# Binder variants against an Opiinae thiol reductase

The target was the gamma-interferon-inducible lysosomal thiol reductase of Opiinae. Its site comprised several helices and adjoining loops, with nonpolar, polar and charged side chains.

Target sequence: MMRLPIISAFVLLCGSNANAESPCKSSPCITVDVYYESLCGDSMMFIRNELVPSYPDLKDYLNINFIPYGKASTKLEESKKYSFTCQHGPVECQGNKAQGCGYDAILNSGKTYEEKQSLAVAFIGCAMSSDNPGTAVPECAKTTGLSEETRKVIDDCINSEKGDALLAGYGEKTHDLNPALTSVPTIILDGVYSKENQRAAESNFKKLICDRIPDKPAACSK

Starting 93-residue minibinder: MSEENKKKVRSMLIPIILTNLEKLPDLNFDFLSDEDKEYAKEIVKEELEDAEKSIKYMIEEYNKVRKENGLPPIEYDEEKAEEIKKRILEQLK

The predicted pose of the binder on its target:
């Protein structure tokens, strides 16, 4: 009802051309689903060392979706409240929820799809590059320069059942994966998981994406 | 140099990236042989250049939003960044 998954709402018309309904400005438009968790070192390394550095050169070909949840579990209590157990403890749950809240606020802004993606990459990049990604979102929202009104929306989301519902929704998406998620980060290209793509993404994401572009941009040469 | 050691070298750079190249944490490369330390210098250079590119990109994105909201821009200190990168590489000796 109120849980329209923003990620689902932006499942894209990928394939042939850039259009106003996707962040892609060029073809092909490659959808990259990043399943991660806030306190996983490997998740931090992928986002910080592979995704963010590659983004400026490849952004016209990328449709990136962030799914913060990882190897967590969700329980819907009889009270209708959610409870979560996260691989790295409660602070990871807090970080997953907080990053989800910030991401949701960006996706619901009045910006273009390209602007939303660029800001989301920079915002999640800030959080996952911080000393503690579990608590980084308020400071990252300030550093990003989000308006006081937007920062209040994010804080309210973090401290309310809205944030819990968002995190549970990320959990549903994560648990629906086939094959089932076994580690984070899990990188899915155009809806397809493979161990080969996973290893390539973690070792050289830029090359992985460049290899999928037949008419390569100049940035793929270096 | 082993893939495990490459990953360990990369992970040691996380604190530097978290501080936008402003702080130099205490780094220890003693797990590497002398031969691997020479190889690691190139890996560290590449990782630091990638980190710097990431930081500059993020600052550019922040400044677009900050400008929209009447906030002063964040500036990247090129001289301090170069000093810190140099000092990190010196710790591989």
């Amino acid at each position: 009802m109120m849980r329209l998954p923003i990620i689902s709402a932006f499942v894209l018309l990928c394939g042939s051309n850039a259009n106003a309904e996707s962040p892609c400005k060029s073809s092909p438009c490659i959808t990259v689903d990043v399943y991660y968790e806030s306190l996983c070192g490997d998740s931090m390394m992928f986002i910080r060392n592979e995704l963010v550095p590659s983004y400026p050169d490849l952004k016209d070909y990328l449709n990136i979706n962030f799914i913060p949840y990882g190897k967590a579990s969700t329980k819907l209590e009889e009270s209708k409240k959610y409870s979560f157990t996260c691989q790295h403890g409660p602070v990871e749950c807090q970080g997953n929820k907080a990053q989800g809240c910030g991401y949701d606020a960006i996706l619901n802004s009045g910006k273009t799809y390209e602007e939303k993606q660029s800001l989301a990459v920079a915002f999640i990049g800030c959080a996952m590059s911080s000393d503690n990604p579990g608590t980084a979102v308020p400071e990252c929202a300030k550093t990003t320069g989000l308006s006081e009104e937007t920062r209040k929306v994010i804080d309210d989301c973090i401290n309310s059942e809205k944030g819990d519902a968002l995190l549970a929704g990320y959990g549903e998406k994560t648990h629906d994966l086939n094959p089932a998620l076994t580690s984070v980060p899990t990188i899915i290209l155009d809806g397809v998981y493979s161990k080969e793509n996973q290893r390539a993404a973690e070792s050289n994401f830029k090359k992985l994406i460049c290899d999928r572009i037949p008419d390569k941009p100049a940035a793929c040469s270096k | 140099m082993s893939e495990e050691n490459k990953k360990k070298v990369r992970s040691m750079l996380i604190p530097i990236i978290l501080t936008n190249l402003e702080k130099l944490p205490d780094l220890n490369f003693d797990f590497l042989s002398d031969e691997d330390k020479e190889y690691a210098k190139e890996i560290v250079k590449e990782e630091l250049e990638d980190a710097e590119k990431s930081i500059k990109y993020m600052i550019e994105e922040y400044n677009k939003v900050r400008k929209e909201n009447g906030l002063p821009p964040i500036e990247y200190d090129e001289e301090k960044a170069e000093e810190i990168k140099k000092r990190i590489l010196e710790q591989l000796k």

All structures and binding outcomes were predicted from models, and none was measured. Each design carried one binder mutation and was compared with the template, the best design up to that point.

## The middle of the second helix

Tyr57Phe removed the hydroxyl from a residue that lay against target Val52, Tyr55 and Pro56 and hydrogen-bonded to the Ser118 backbone. The mutation seemed to leave predicted affinity higher, and this design became the template. Phe57 contacted target Tyr55, Pro56, Ser118, Val121 and Ala122, suggesting that nonpolar packing was worth more here than the hydrogen bond.

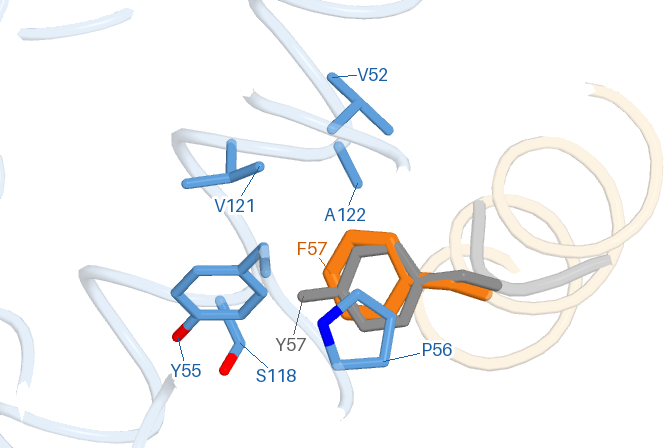
Tyr57Phe, with the old side chain gray, the new one orange, and target residues including Tyr55, Pro56 and Val121 blue. Throughout, dashed lines are the polar contacts of just the one model drawn; some don't hold up in repeat predictions, and the text doesn't count them.

Tyr62Glu replaced a ring that touched target Ala122, Thr143 and Thr144 and hydrogen-bonded to the Ala122 backbone. The variant was expected to bind far less tightly than the template. It could not be placed reliably, but glutamate probably sacrificed the ring's packing while bringing charge into a sheltered position.

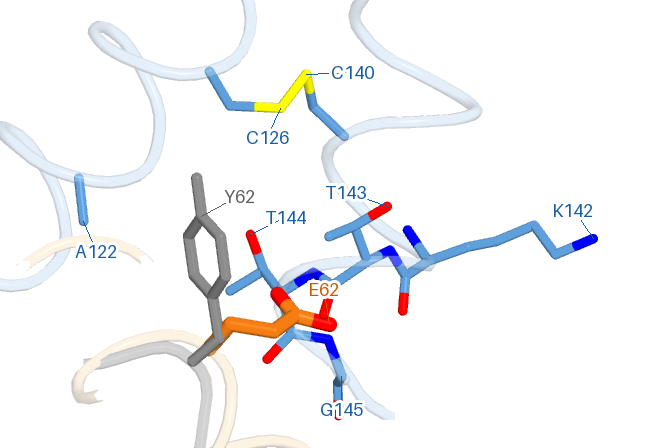
Tyr62Glu overlaid on the template's pose, near target Ala122, Thr143 and Thr144.

Ser54Trp enlarged a small residue beside target Val52 and Pro53. Applied to the template, it strongly disfavored predicted binding. Tryptophan kept both neighbors, but binder Phe57 lost contact with target Val121 and Ala122, as though the added bulk had unseated it.

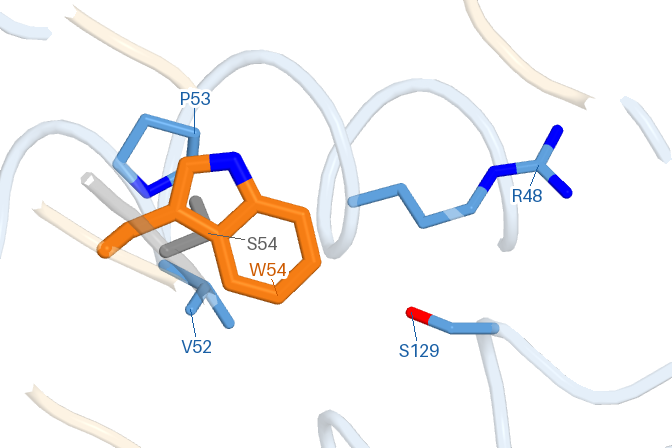
Ser54Trp beside target Val52 and Pro53.

Glu61Gln neutralized a side chain resting on target Ser118 and Ala122. Computed affinity roughly matched that of the template, which was retained. Glutamine made the same contacts, so the negative charge appeared dispensable.

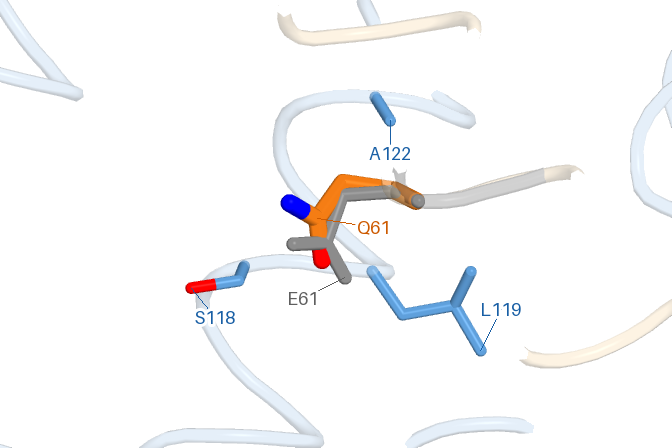
Glu61Gln with target Ser118, Leu119 and Ala122.

Phe57Met put a flexible chain in place of the ring seated among target Tyr55, Pro56, Ser118, Val121 and Ala122. This appeared to leave modeled affinity much lower. No dependable pose emerged, although methionine plausibly lacked the broad, rigid face needed to span these residues.

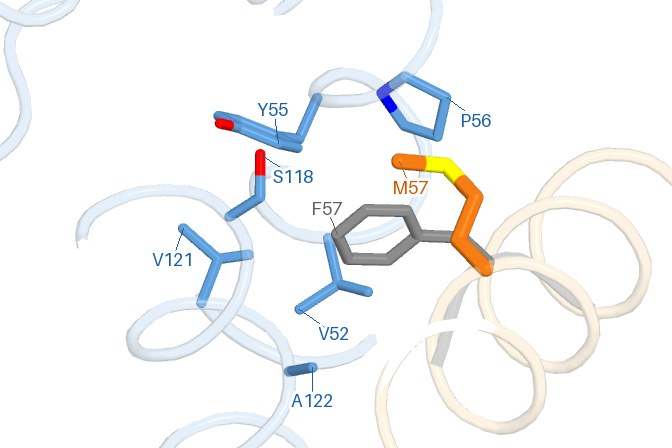
Phe57Met overlaid on the template's pose, near target Tyr55, Pro56 and Val121.

Glu61Lys reversed the charge next to target Ser118 and Ala122. The variant was predicted to bind far more weakly than the template. Its placement was uncertain, leaving no contacts to explain the result. Since glutamine had been tolerated, lysine's positive charge or length was a likelier cause than loss of the acid.

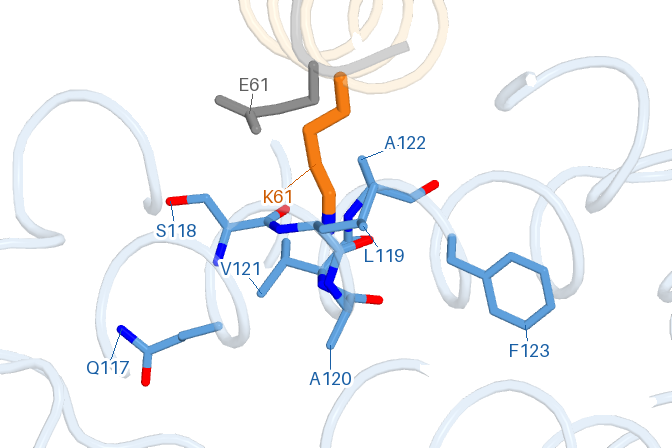
Glu61Lys overlaid on the template's pose, near target Ser118, Leu119 and Ala122.

Met58Ile introduced branching where methionine reached target Val52, Ala122 and Gly125. In the model, it heavily disfavored binding. Isoleucine kept the first two contacts but missed Gly125, and binder Arg66 lost a hydrogen bond to the backbone of target Lys142. The shorter chain probably could not fill the space left open by the glycine.

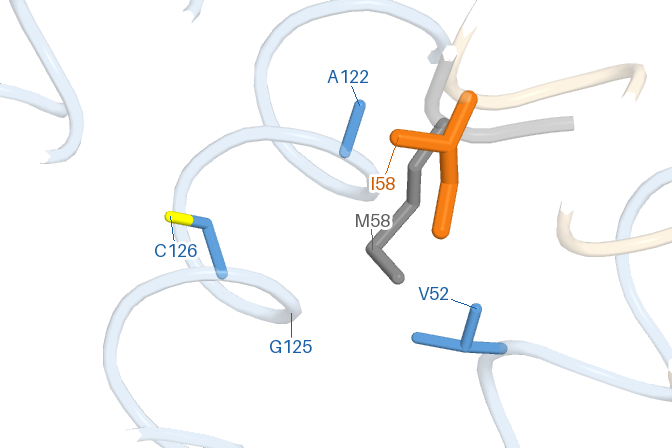
Met58Ile with target Val52, Ala122 and Gly125.

## Along the length of the second helix

Asp50Lys reversed the charge of a residue touching target Pro53. Predicted affinity increased relative to the template, and the mutation was carried forward. Lys50 kept that contact, reached target Asn49 and formed a salt bridge with target Glu50, while binder Glu47 gained hydrogen bonds to Asn49. A long, positive side chain presumably suited this acidic neighborhood better.

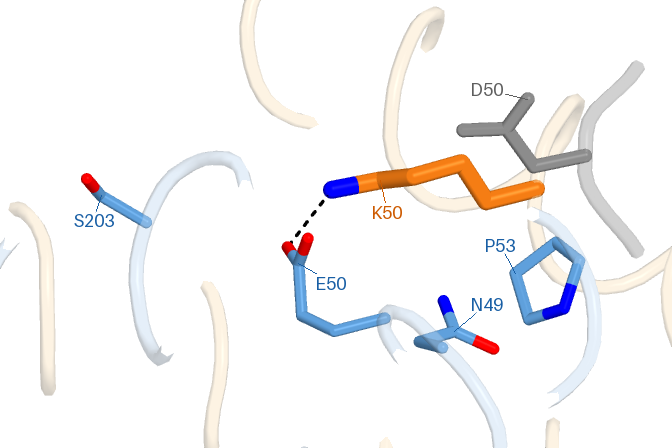
Asp50Lys with target Asn49, Glu50 and Pro53.

Phe57Leu substituted a smaller hydrophobic group for the ring, which now touched target Val52 as well as its earlier partners. The mutation seemed to leave computed affinity far lower. The complex could not be modeled with confidence, but together with methionine, leucine suggested that hydrophobicity alone was insufficient here.

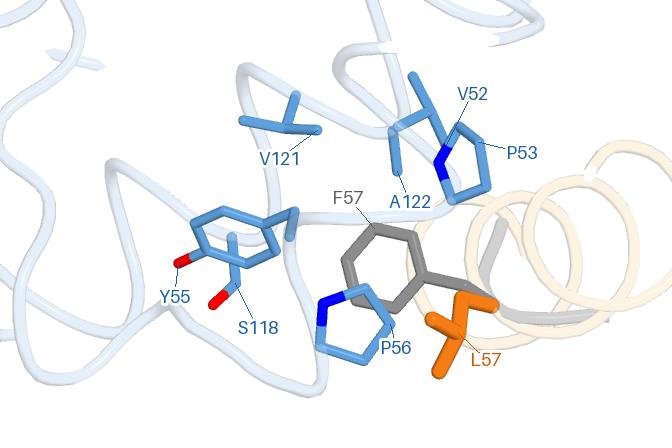
Phe57Leu overlaid on the template's pose, near target Val52, Tyr55 and Val121.

Met58Arg placed a charge where methionine met target Arg48, Val52, Ala122 and Gly125. This design was expected to hold the target much less tightly than the template did. No reliable pose was obtained. Arginine may have been too bulky and polar for the space, and target Arg48 may have repelled it.

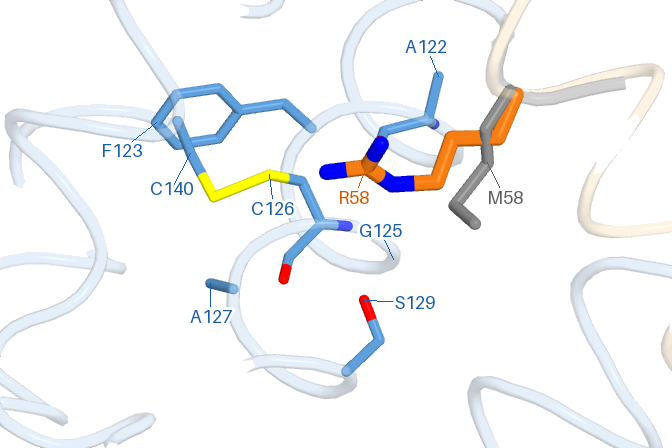
Met58Arg overlaid on the template's pose, near target Ala122, Gly125 and Cys126.

Glu68Met replaced the salt-bridge partner of target Lys111. It was approximately neutral for predicted binding, and the template stood. Methionine only grazed the lysine, implying that the bridge had contributed little, as is common for ion pairs exposed to water.

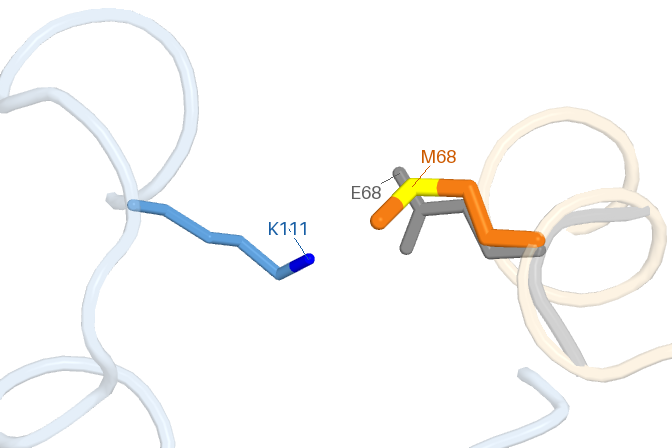
Glu68Met beside target Lys111.

Glu47Gln neutralized a residue that hydrogen-bonded to target Asn49 and sat near the negative charge of target Glu50. Modeled affinity was about level with the template's, and the mutation was not kept. Glutamine preserved the hydrogen bonds, and any relief from repulsion was apparently small.

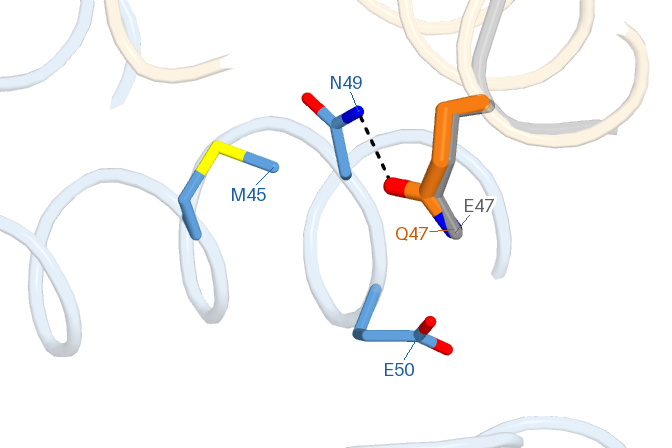
Glu47Gln with target Met45, Asn49 and Glu50.

Tyr62Lys exchanged the ring lying on target Ala122, Thr143 and Thr144 for a flexible cation. It appeared to leave predicted affinity sharply lower. Lysine merely brushed Thr143, and binder Ile14, Ser54 and Arg66 each lost a contact. As both charges fared poorly here, the missing ring and its hydrogen bond were the likely common cause.

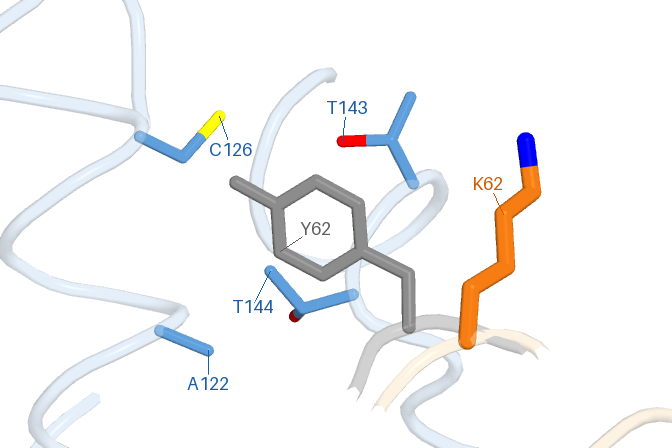
Tyr62Lys with target Ala122, Thr143 and Thr144.

## The first helix and its neighbor

Ile14Tyr introduced an aromatic residue where isoleucine touched target Gly41 and Met45. The variant was predicted to bind more tightly than the template and took its place. Tyr14 lay against target Arg48 and hydrogen-bonded to Asp131, while binder Arg10 gained contacts with target Met45, Asn49 and Glu50. These additions probably outweighed the contacts with Asn49 that binder Glu47 and Lys50 gave up.

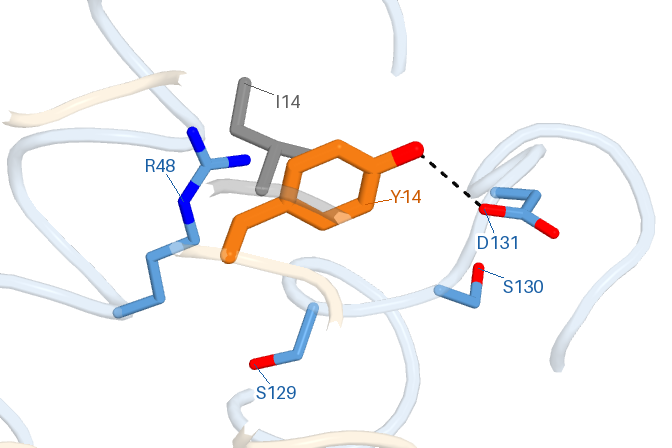
Ile14Tyr, with the earlier binder overlaid on the new pose, near target Arg48 and Asp131.

Arg10Lys conserved the charge of a residue that rested on target Met45, made a backbone hydrogen bond with Asn49 and formed a salt bridge with Glu50. Applied to the template, it disfavored computed binding. Lysine lost all three interactions and scarcely reached target Ser203, while binder Tyr14 shifted from target Arg48 to Gly41 and Met45. Arginine's reach and broad guanidinium group seemed to matter beyond its charge.

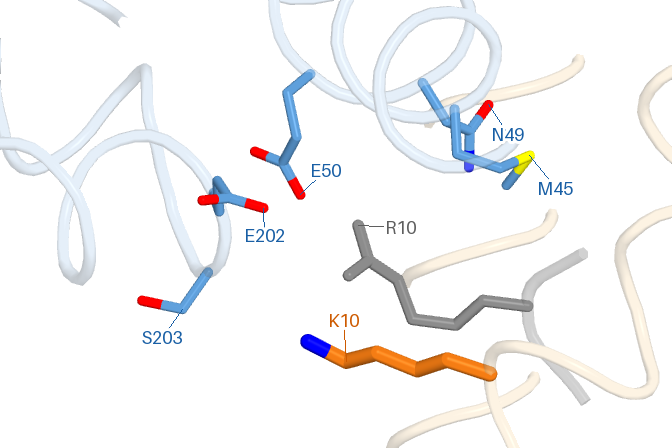
Arg10Lys with target Met45, Asn49, Glu50 and Ser203.

Phe57Arg put a charged chain in place of the ring contacting target Val52, Tyr55, Pro56, Ser118, Val121 and Ala122. Predicted affinity decreased greatly relative to the template. The variant had no trustworthy pose, but burying a charge in this largely nonpolar patch was probably costly.

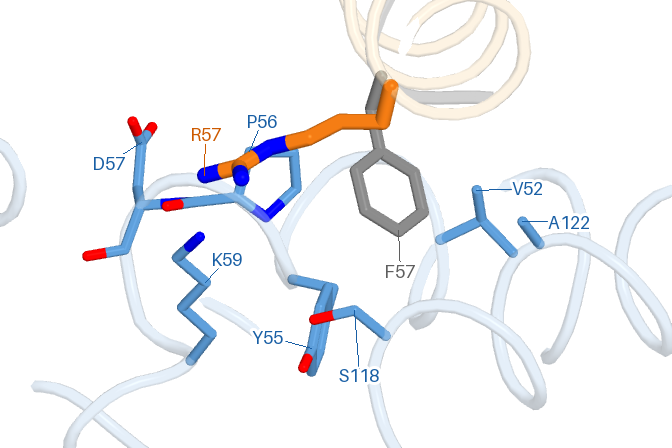
Phe57Arg overlaid on the template's pose, near target Val52, Tyr55 and Pro56.

## The interface as a whole

The best design combined Ile14Tyr, Asp50Lys and Tyr57Phe, and its predicted binding was far better than that of the starting minibinder.

Final sequence: MSEENKKKVRSMLYPIILTNLEKLPDLNFDFLSDEDKEYAKEIVKEELEKAEKSIKFMIEEYNKVRKENGLPPIEYDEEKAEEIKKRILEQLK

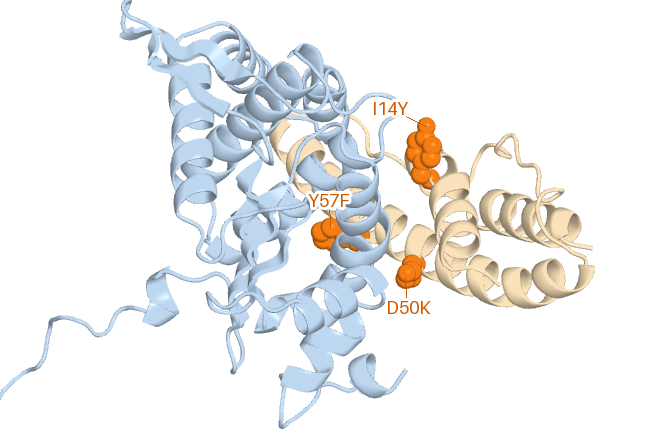
The final complex, with the target pale blue, the binder pale orange and the side chains that differed from the start as orange spheres.

The predictions favored a closely fitted core on the binder's second helix: phenylalanine at 57 against target Tyr55, Pro56 and Val121, unbranched methionine at 58 reaching target Gly125, and tyrosine at 62 spanning target Ala122, Thr143 and Thr144. Around this core, they favored binder Lys50 and Arg10 paired with target Glu50, and binder Tyr14 bridging target Arg48 and Asp131.

The acids at binder positions 47, 61 and 68 each tolerated the neutral replacement tried. The changes to avoid, according to the models, were loss of the rings at 57 and 62, branching at 58, charge at any of those three positions, tryptophan's bulk at 54, and lysine at 10 or 61.